Researcher: The target is a tetratricopeptide repeat protein from Saprospiraceae: MTRKETLIKMLDEDPKDSFLMYALGKEFEREGDDPEALIWFEKLIQLNPNYTGVYYHLASLHMRQENIDEARLVLNQGIEICTQEQAHHDLAELKGLLMNLDIE

The starting binder is a nanobody, numbered sequentially along its chain: EVQLVESGGGLVQPGGSLRLSCAASGFDAELHPIAWFRQAPGKEREGVSGIHSFFDRTYYADSVKGRFTISSDNAKNTVYLQMNSLRPEDTAVYYCARSKSYSEPSLDESDYAYWGKGTLVTVSS

This is the structural model for those sequences.
């Protein structure tokens, strides 16, 4: 059974688990299936906007698709959430990405 | 039936080492967070170390970082706790436990639903 199939089975048993949704979205991203990765990351944010680890990946997906306005919105939202949650590592990564966008 | 059986406890001198084993049955130990807890006489049970093998995640209480190492052998459905540089304050009954969910491991005992019966570790001269 593949890693993705195992994650899907886990989610069938625990369908609102943020960590599992995050892991599945990352698995699709690793396989290059950006449309499916986007679906899972957006579902995760809708259910748990305080899941600080998701914002970097979602913004990166938008940047790869040249959706710069969407990427900036996600980065600003993620910076706000990471600041509130004191998620210092995730916050530093998001600020780095936003700085790269602003240099252009 | 979900079962967890601890072994490897015993009497050891300060500075010594022990390896505890948690043999799991009735579930796949790779897919669920598993953690070690301990309870010293007269104290509340406290989290020691946790592992989620599927995600390659490990956690340690500050009091054991650098001295204890959690690992798994998924082929044997077993989790290990290697305890080095043991101290008298490590004396306790050690329990392994499986999480209620598939999600992130924690050292909070309220997140764990299935418990072994424990194995006694005594660190004394």
């Amino acid at each position: 059974m593949t890693r993705k199939e195992t994650l899907i089975k886990m989610l069938d048993e625990d369908p609102k688990d943020s960590f599992l949704m995050y892991a599945l979205g990352k698995e699709f991203e690793r396989e290059g299936d950006d449309p499916e990765a986007l679906i899972w990351f957006e579902k995760l944010i809708q259910l748990n906007p305080n899941y600080t680890g998701v914002y970097y990946h979602l913004a990166s997906l938008h940047m790869r698709q040249e959706n710069i306005d969407e990427a900036r919105l996600v980065l600003n939202q993620g910076i706000e959430i990471c600041t509130q949650e004191q998620a210092h590592h995730d916050l530093a990564e998001l600020k780095g990405l936003l700085m790269n966008l602003d240099i252009e | 039936e979900v079962q967890l059986v601890e072994s490897g406890g015993g009497l050891v001198q300060p500075g010594g080492s022990l390896r505890l084993s948690c043999a799991a049955s009735g579930f796949d130990a790779e897919l669920h967070p598993i953690a070690w807890f301990r309870q010293a006489p007269g104290k509340e049970r406290e989290g020691v170390s946790g592992i989620h093998s599927f995600f390659d995640r490990t956690y340690y209480a500050d009091s054991v970082k650098g001295r204890f190492t959690i690992s798994s052998d998924n082929a044997k459905n077993t989790v290990y706790l290697q305890m080095n540089s043991l101290r008298p304050e490590d004396t306790a009954v050690y329990y392994c436990a499986r999480s209620k969910s598939y999600s992130e491991p924690s050292l909070d005992e309220s997140d764990y639903a299935y418990w072994g019966k424990g194995t006694l570790v005594t660190v004394s001269s």

Modeller: All structures and binding outcomes here come from prediction rather than measurement.

Researcher: Does F54L with S103I hurt binding?

Modeller: Yes, predicted binding weakens, so the starting design remains the incumbent. Binder Phe54 lies against target Arg3, Thr6, Leu7 and Met10, with a backbone hydrogen bond to Arg3, while binder Ser103 hydrogen-bonds to target Asp17. The variant has no reliable pose. Leucine offers less surface and isoleucine lacks a hydroxyl, so either edit could be responsible.

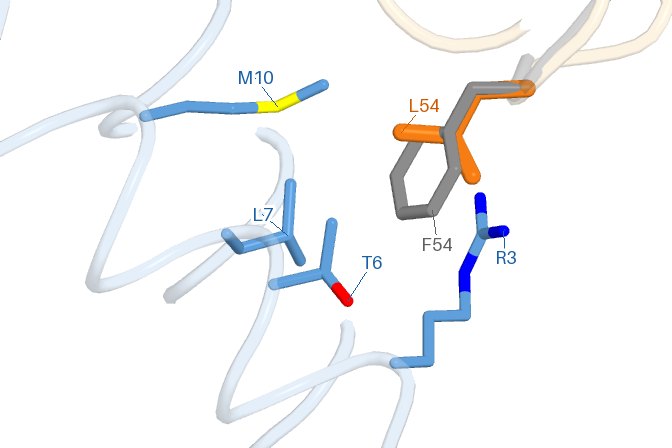
F54L overlaid on the earlier pose, with the old side chain gray, the new one orange, and target Arg3, Thr6, Leu7 and Met10 blue. Throughout, dashed lines are the polar contacts of just the one model drawn; only those that persist from model to model count as bonds in the text.

Researcher: Does binding get worse or better with D28E and A29F?

Modeller: Better, the prediction says, and both edits carry forward. In the binder's CDR1, Asp28 has no stable contact, whereas Glu28 forms a salt bridge with target Lys9, plausibly because it reaches farther. Neither alanine nor phenylalanine at binder position 29 holds a contact, though that edit may contribute indirectly.

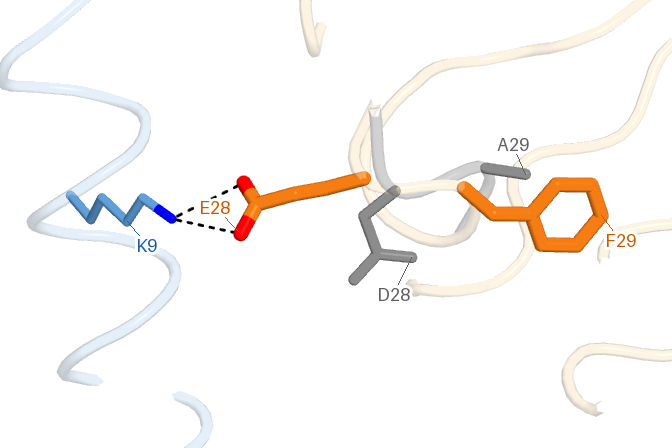
D28E and A29F, shown with target Lys9.

Researcher: Tell me whether E28F with F55S affects binding.

Modeller: It seems to: predicted binding weakens sharply, and the incumbent stays. The variant cannot be placed with confidence. It gives up both the charge that pairs with target Lys9 and the binder's Phe55 ring, which covers a hydrophobic patch formed by target Leu7, Phe19, Leu20 and Ala23.

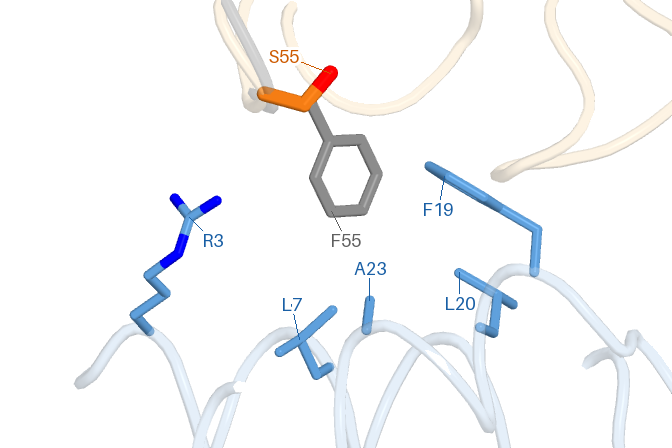
F55S overlaid on the earlier pose, with target Leu7, Phe19, Leu20 and Ala23.

Researcher: Is binding enhanced by F55D with S101V?

Modeller: No, it is predicted to diminish, so neither is kept. Binder Ser101 only grazes target Asp14, while Phe55 sits on the hydrophobic patch. No dependable pose emerges, but burying a charged aspartate in that patch would probably be costly.

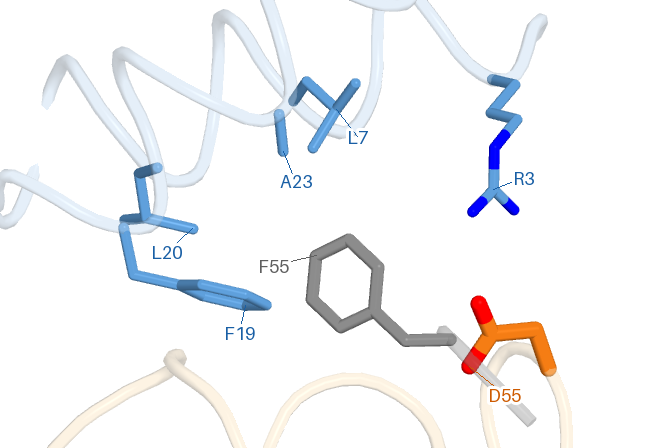
F55D overlaid on the earlier pose, with target Leu7, Phe19, Leu20 and Ala23.

Researcher: If the incumbent acquires S101L and S103H, which way does binding move?

Modeller: Downward, by prediction, and both are dropped. These CDR3 serines brush target Asp14 and hydrogen-bond to target Asp17, respectively. Bulkier side chains may fit poorly beside that acidic loop, although the variant's pose is too uncertain to show it.

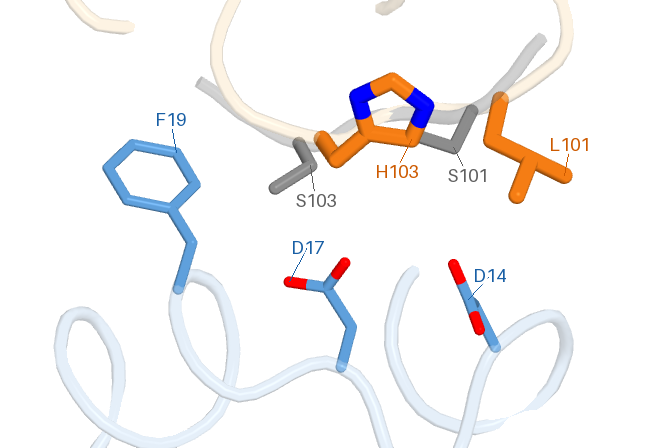
S101L and S103H, with target Asp14, Asp17 and Phe19.

Researcher: Does S101T with Y102Q hurt binding?

Modeller: No, it is predicted to help, and this variant becomes the incumbent. Binder Tyr102 rests against target Met10, Glu13 and Leu20 and hydrogen-bonds to Glu13. Gln102 still touches Met10, but hydrogen-bonds to its backbone and to target Asp14, so a flexible amide may suit this spot better. Binder Thr101, like serine, only skims Asp14. Elsewhere, binder Phe55 gains contact with Met10, and binder Glu28 comes near the like-charged target Glu13. Neither edit can be credited alone.

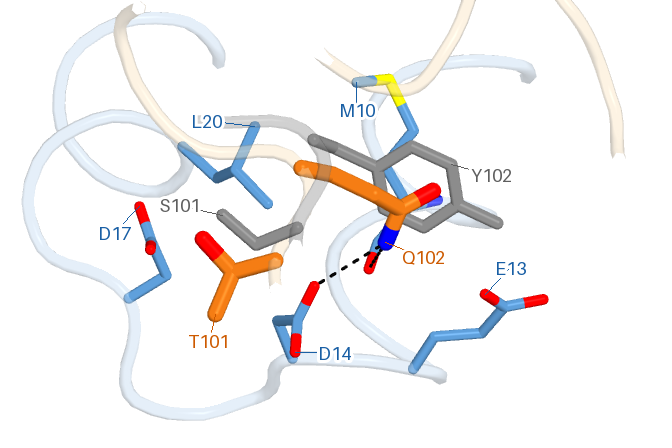
S101T and Y102Q, with target Met10, Glu13, Asp14, Asp17 and Leu20.

Researcher: Is binding worse or better with R57L and S99G?

Modeller: Far better, as modelled, and both edits join the incumbent. Binder Arg57 hardly reaches target Phe19, whereas Leu57 settles against it, and a nonpolar side chain plausibly suits that ring. Binder position 99 has no lasting contact before or after. However, binder Thr101 now presses on target Asp14 and hydrogen-bonds to Asp17, so glycine may be letting CDR3 adjust. Each edit's share is unknown.

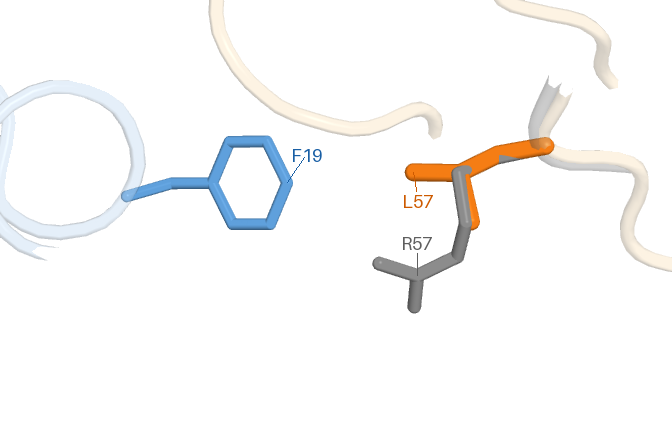
R57L, shown with target Phe19.

Researcher: Tell me whether F55P with E104L changes binding.

Modeller: It appears to: computed binding falls steeply, and the incumbent stands. Binder Phe55 now spans target Leu7, Met10, Phe19, Leu20 and Ala23, and binder Glu104 also leans on Phe19. The new contacts are uncertain, but proline removes the aromatic surface and may distort CDR2.

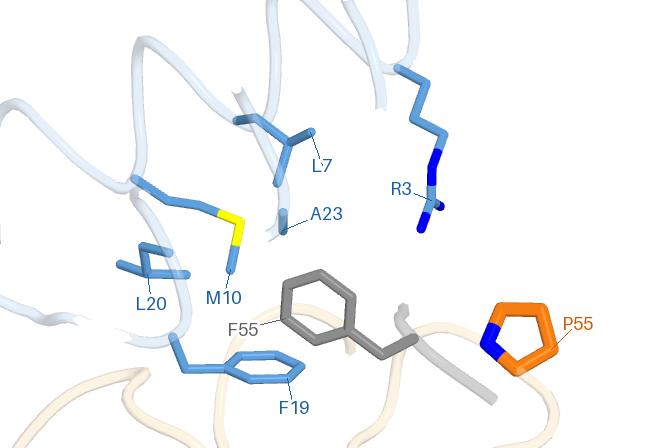
F55P overlaid on the earlier pose, with target Leu7, Met10, Phe19, Leu20 and Ala23.

Researcher: Do F54I and T101F enhance binding?

Modeller: No, predicted binding is greatly diminished, and both are discarded. With no trustworthy pose, I can only infer why. Branched isoleucine may not match binder Phe54's fit along the target helix from Arg3 to Met10, and phenylalanine cannot replace binder Thr101's hydrogen bond to target Asp17.

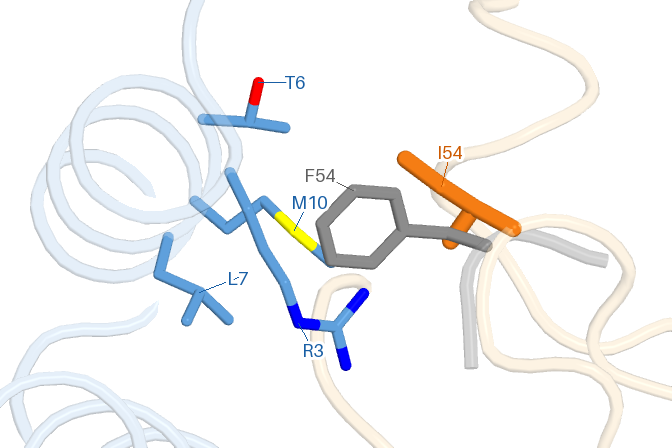
F54I overlaid on the earlier pose, with target Arg3, Thr6, Leu7 and Met10.

Researcher: Suppose the incumbent takes on F55V and E104M. Where does binding go?

Modeller: Far downward in the prediction, so neither stays. Both original residues touch target Phe19, and their replacements cannot be reliably located. Valine is hydrophobic but probably too short to cover binder Phe55's patch, and the methionine may also matter.

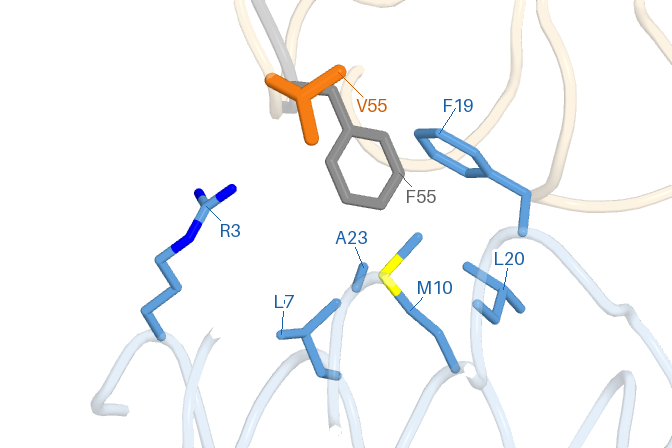
F55V overlaid on the earlier pose, with target Leu7, Met10, Phe19, Leu20 and Ala23.

Researcher: Does F55S with L57I hurt binding?

Modeller: Yes, severely, by prediction, and the incumbent is unchanged. No convincing pose appears. Small, polar serine would likely leave the target's hydrophobic patch uncovered, while isoleucine may meet target Phe19 differently from binder Leu57.

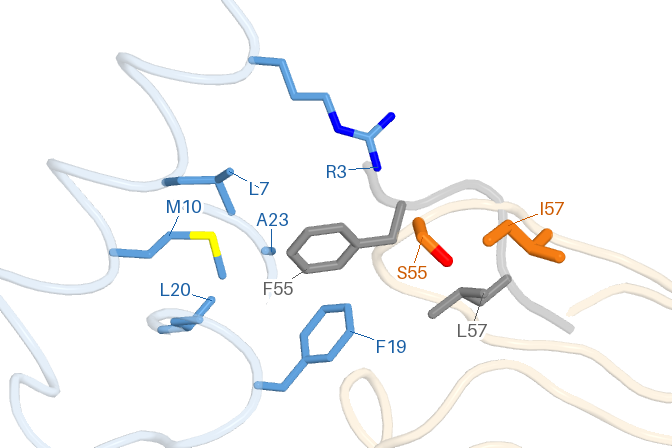
F55S and L57I, with target Leu7, Met10, Phe19, Leu20 and Ala23.

Researcher: Do F55W and L57N make binding worse or better?

Modeller: Much worse, as computed, so both are set aside. The binder's placement is unresolved. Tryptophan is aromatic but may be too large for binder Phe55's site, and asparagine is a polar substitute for the leucine against target Phe19. This pairing cannot show whether tryptophan alone is tolerated.

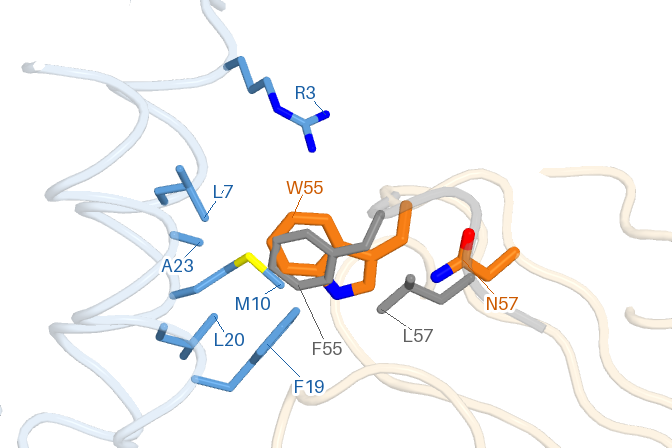
F55W and L57N, with target Leu7, Met10, Phe19, Leu20 and Ala23.

Researcher: Tell me whether L31I with F55L affects binding.

Modeller: It seems to: modelled binding weakens greatly, and the incumbent holds. Binder Leu31 normally nestles against target Thr6 and Met10, sharing the latter with binder Phe55. Both edits preserve hydrophobicity, yet the variant has no clear pose, suggesting that shape matters at one or both positions.

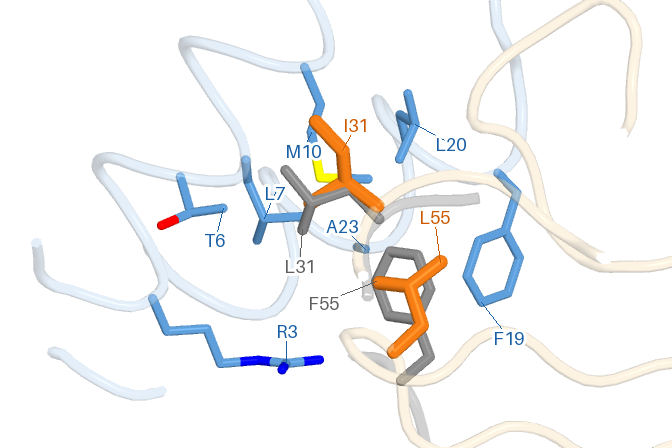
L31I and F55L, with target Thr6, Leu7, Met10, Phe19 and Leu20.

Researcher: Is binding enhanced by E28K with E104W?

Modeller: No, it is expected to be much diminished, and neither is retained. Lysine would turn binder Glu28's attraction to target Lys9 into repulsion, and tryptophan may crowd target Phe19 where binder Glu104 rests. There is no firm pose to confirm either idea.

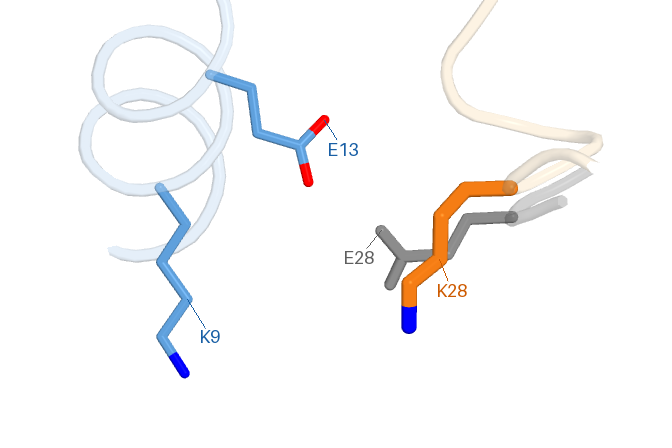
E28K, shown with target Lys9 and Glu13.

Researcher: If L31Y and F54L enter the incumbent, which direction does binding take?

Modeller: Steeply downward, in the model, so both are left out. Binder Leu31 and Phe54 share target Thr6 and Met10. Enlarging one and shrinking the other may spoil their joint fit on the helix, though the new arrangement is uncertain.

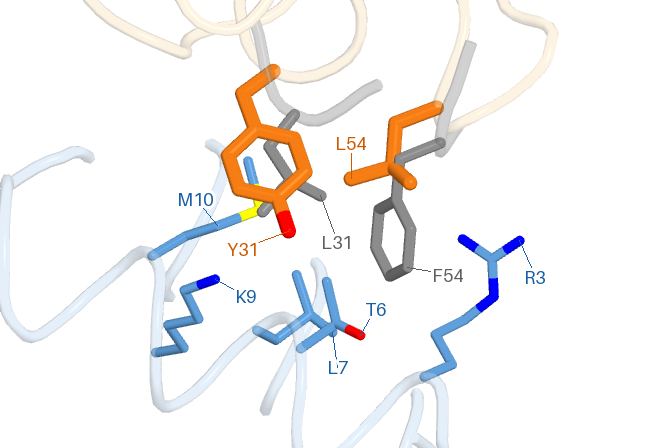
L31Y and F54L, with target Arg3, Thr6, Leu7, Lys9 and Met10.

Researcher: Does F54E with T101Y hurt binding?

Modeller: Yes, the predicted loss is large, and the incumbent remains. Glutamate could in principle pair with target Arg3, but no credible pose supports that. It sacrifices the ring lying on target Leu7 and Met10, while tyrosine may be too bulky for binder Thr101's place by target Asp14 and Asp17.

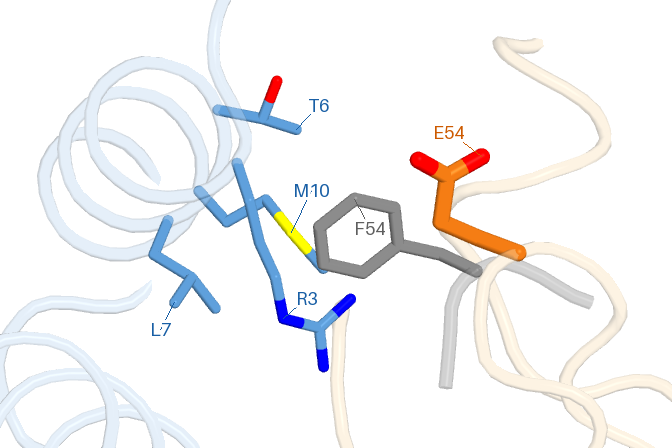
F54E overlaid on the earlier pose, with target Arg3, Thr6, Leu7 and Met10.

Researcher: Does binding get worse or better with F55L and L57F?

Modeller: Far worse, by prediction, so neither is adopted. Binder Leu55 keeps only target Phe19, losing Leu7, Met10, Leu20 and Ala23. Binder Phe57 loses leucine's contact with Phe19 and finds no steady partner. Moving the ring to position 57 apparently cannot make up for its absence at 55.

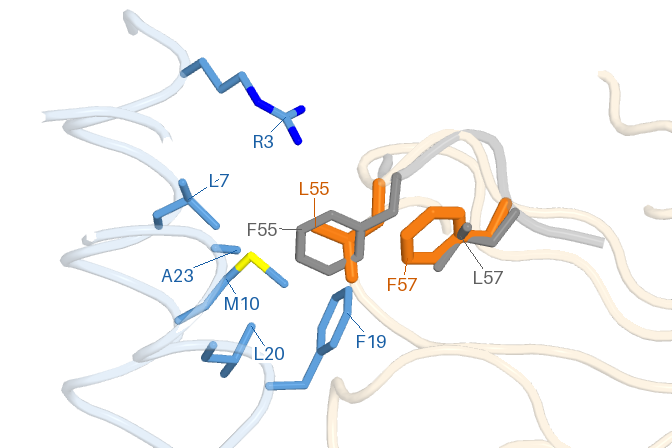
F55L and L57F, with target Leu7, Met10, Phe19, Leu20 and Ala23.

Researcher: Which design is best overall?

Modeller: The incumbent carrying D28E, A29F, R57L, S99G, S101T and Y102Q. It is predicted to bind far better than the start, with a confidently modelled interface. Its sequence is: EVQLVESGGGLVQPGGSLRLSCAASGFEFELHPIAWFRQAPGKEREGVSGIHSFFDLTYYADSVKGRFTISSDNAKNTVYLQMNSLRPEDTAVYYCARGKTQSEPSLDESDYAYWGKGTLVTVSS

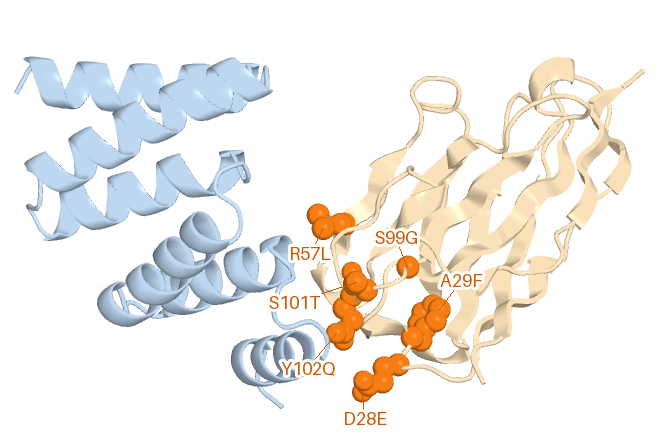
The final complex, with the target pale blue, the binder pale orange and side chains that differ from the start as orange spheres.

Researcher: What does this target want from a binder?

Modeller: The predictions favor hydrophobic cover for its helices: binder Phe54 along target Arg3, Thr6, Leu7 and Met10, and binder Phe55 across target Leu7, Met10, Phe19, Leu20 and Ala23. Binder Leu31 adds packing at target Thr6 and Met10, as binder Leu57 and Glu104 do at target Phe19.

Around that core, they favor polar partners: binder Glu28 for target Lys9, binder Gln102 for target Asp14 and the Met10 backbone, and the small hydroxyl side chains of binder Thr101 and Ser103 for target Asp17.

They argue against replacing either CDR2 phenylalanine, even with another hydrophobic residue, putting bulky groups at binder positions 101 or 103, or reversing the charge at 28. Because the edits all come in pairs, each preference at a single position remains an inference.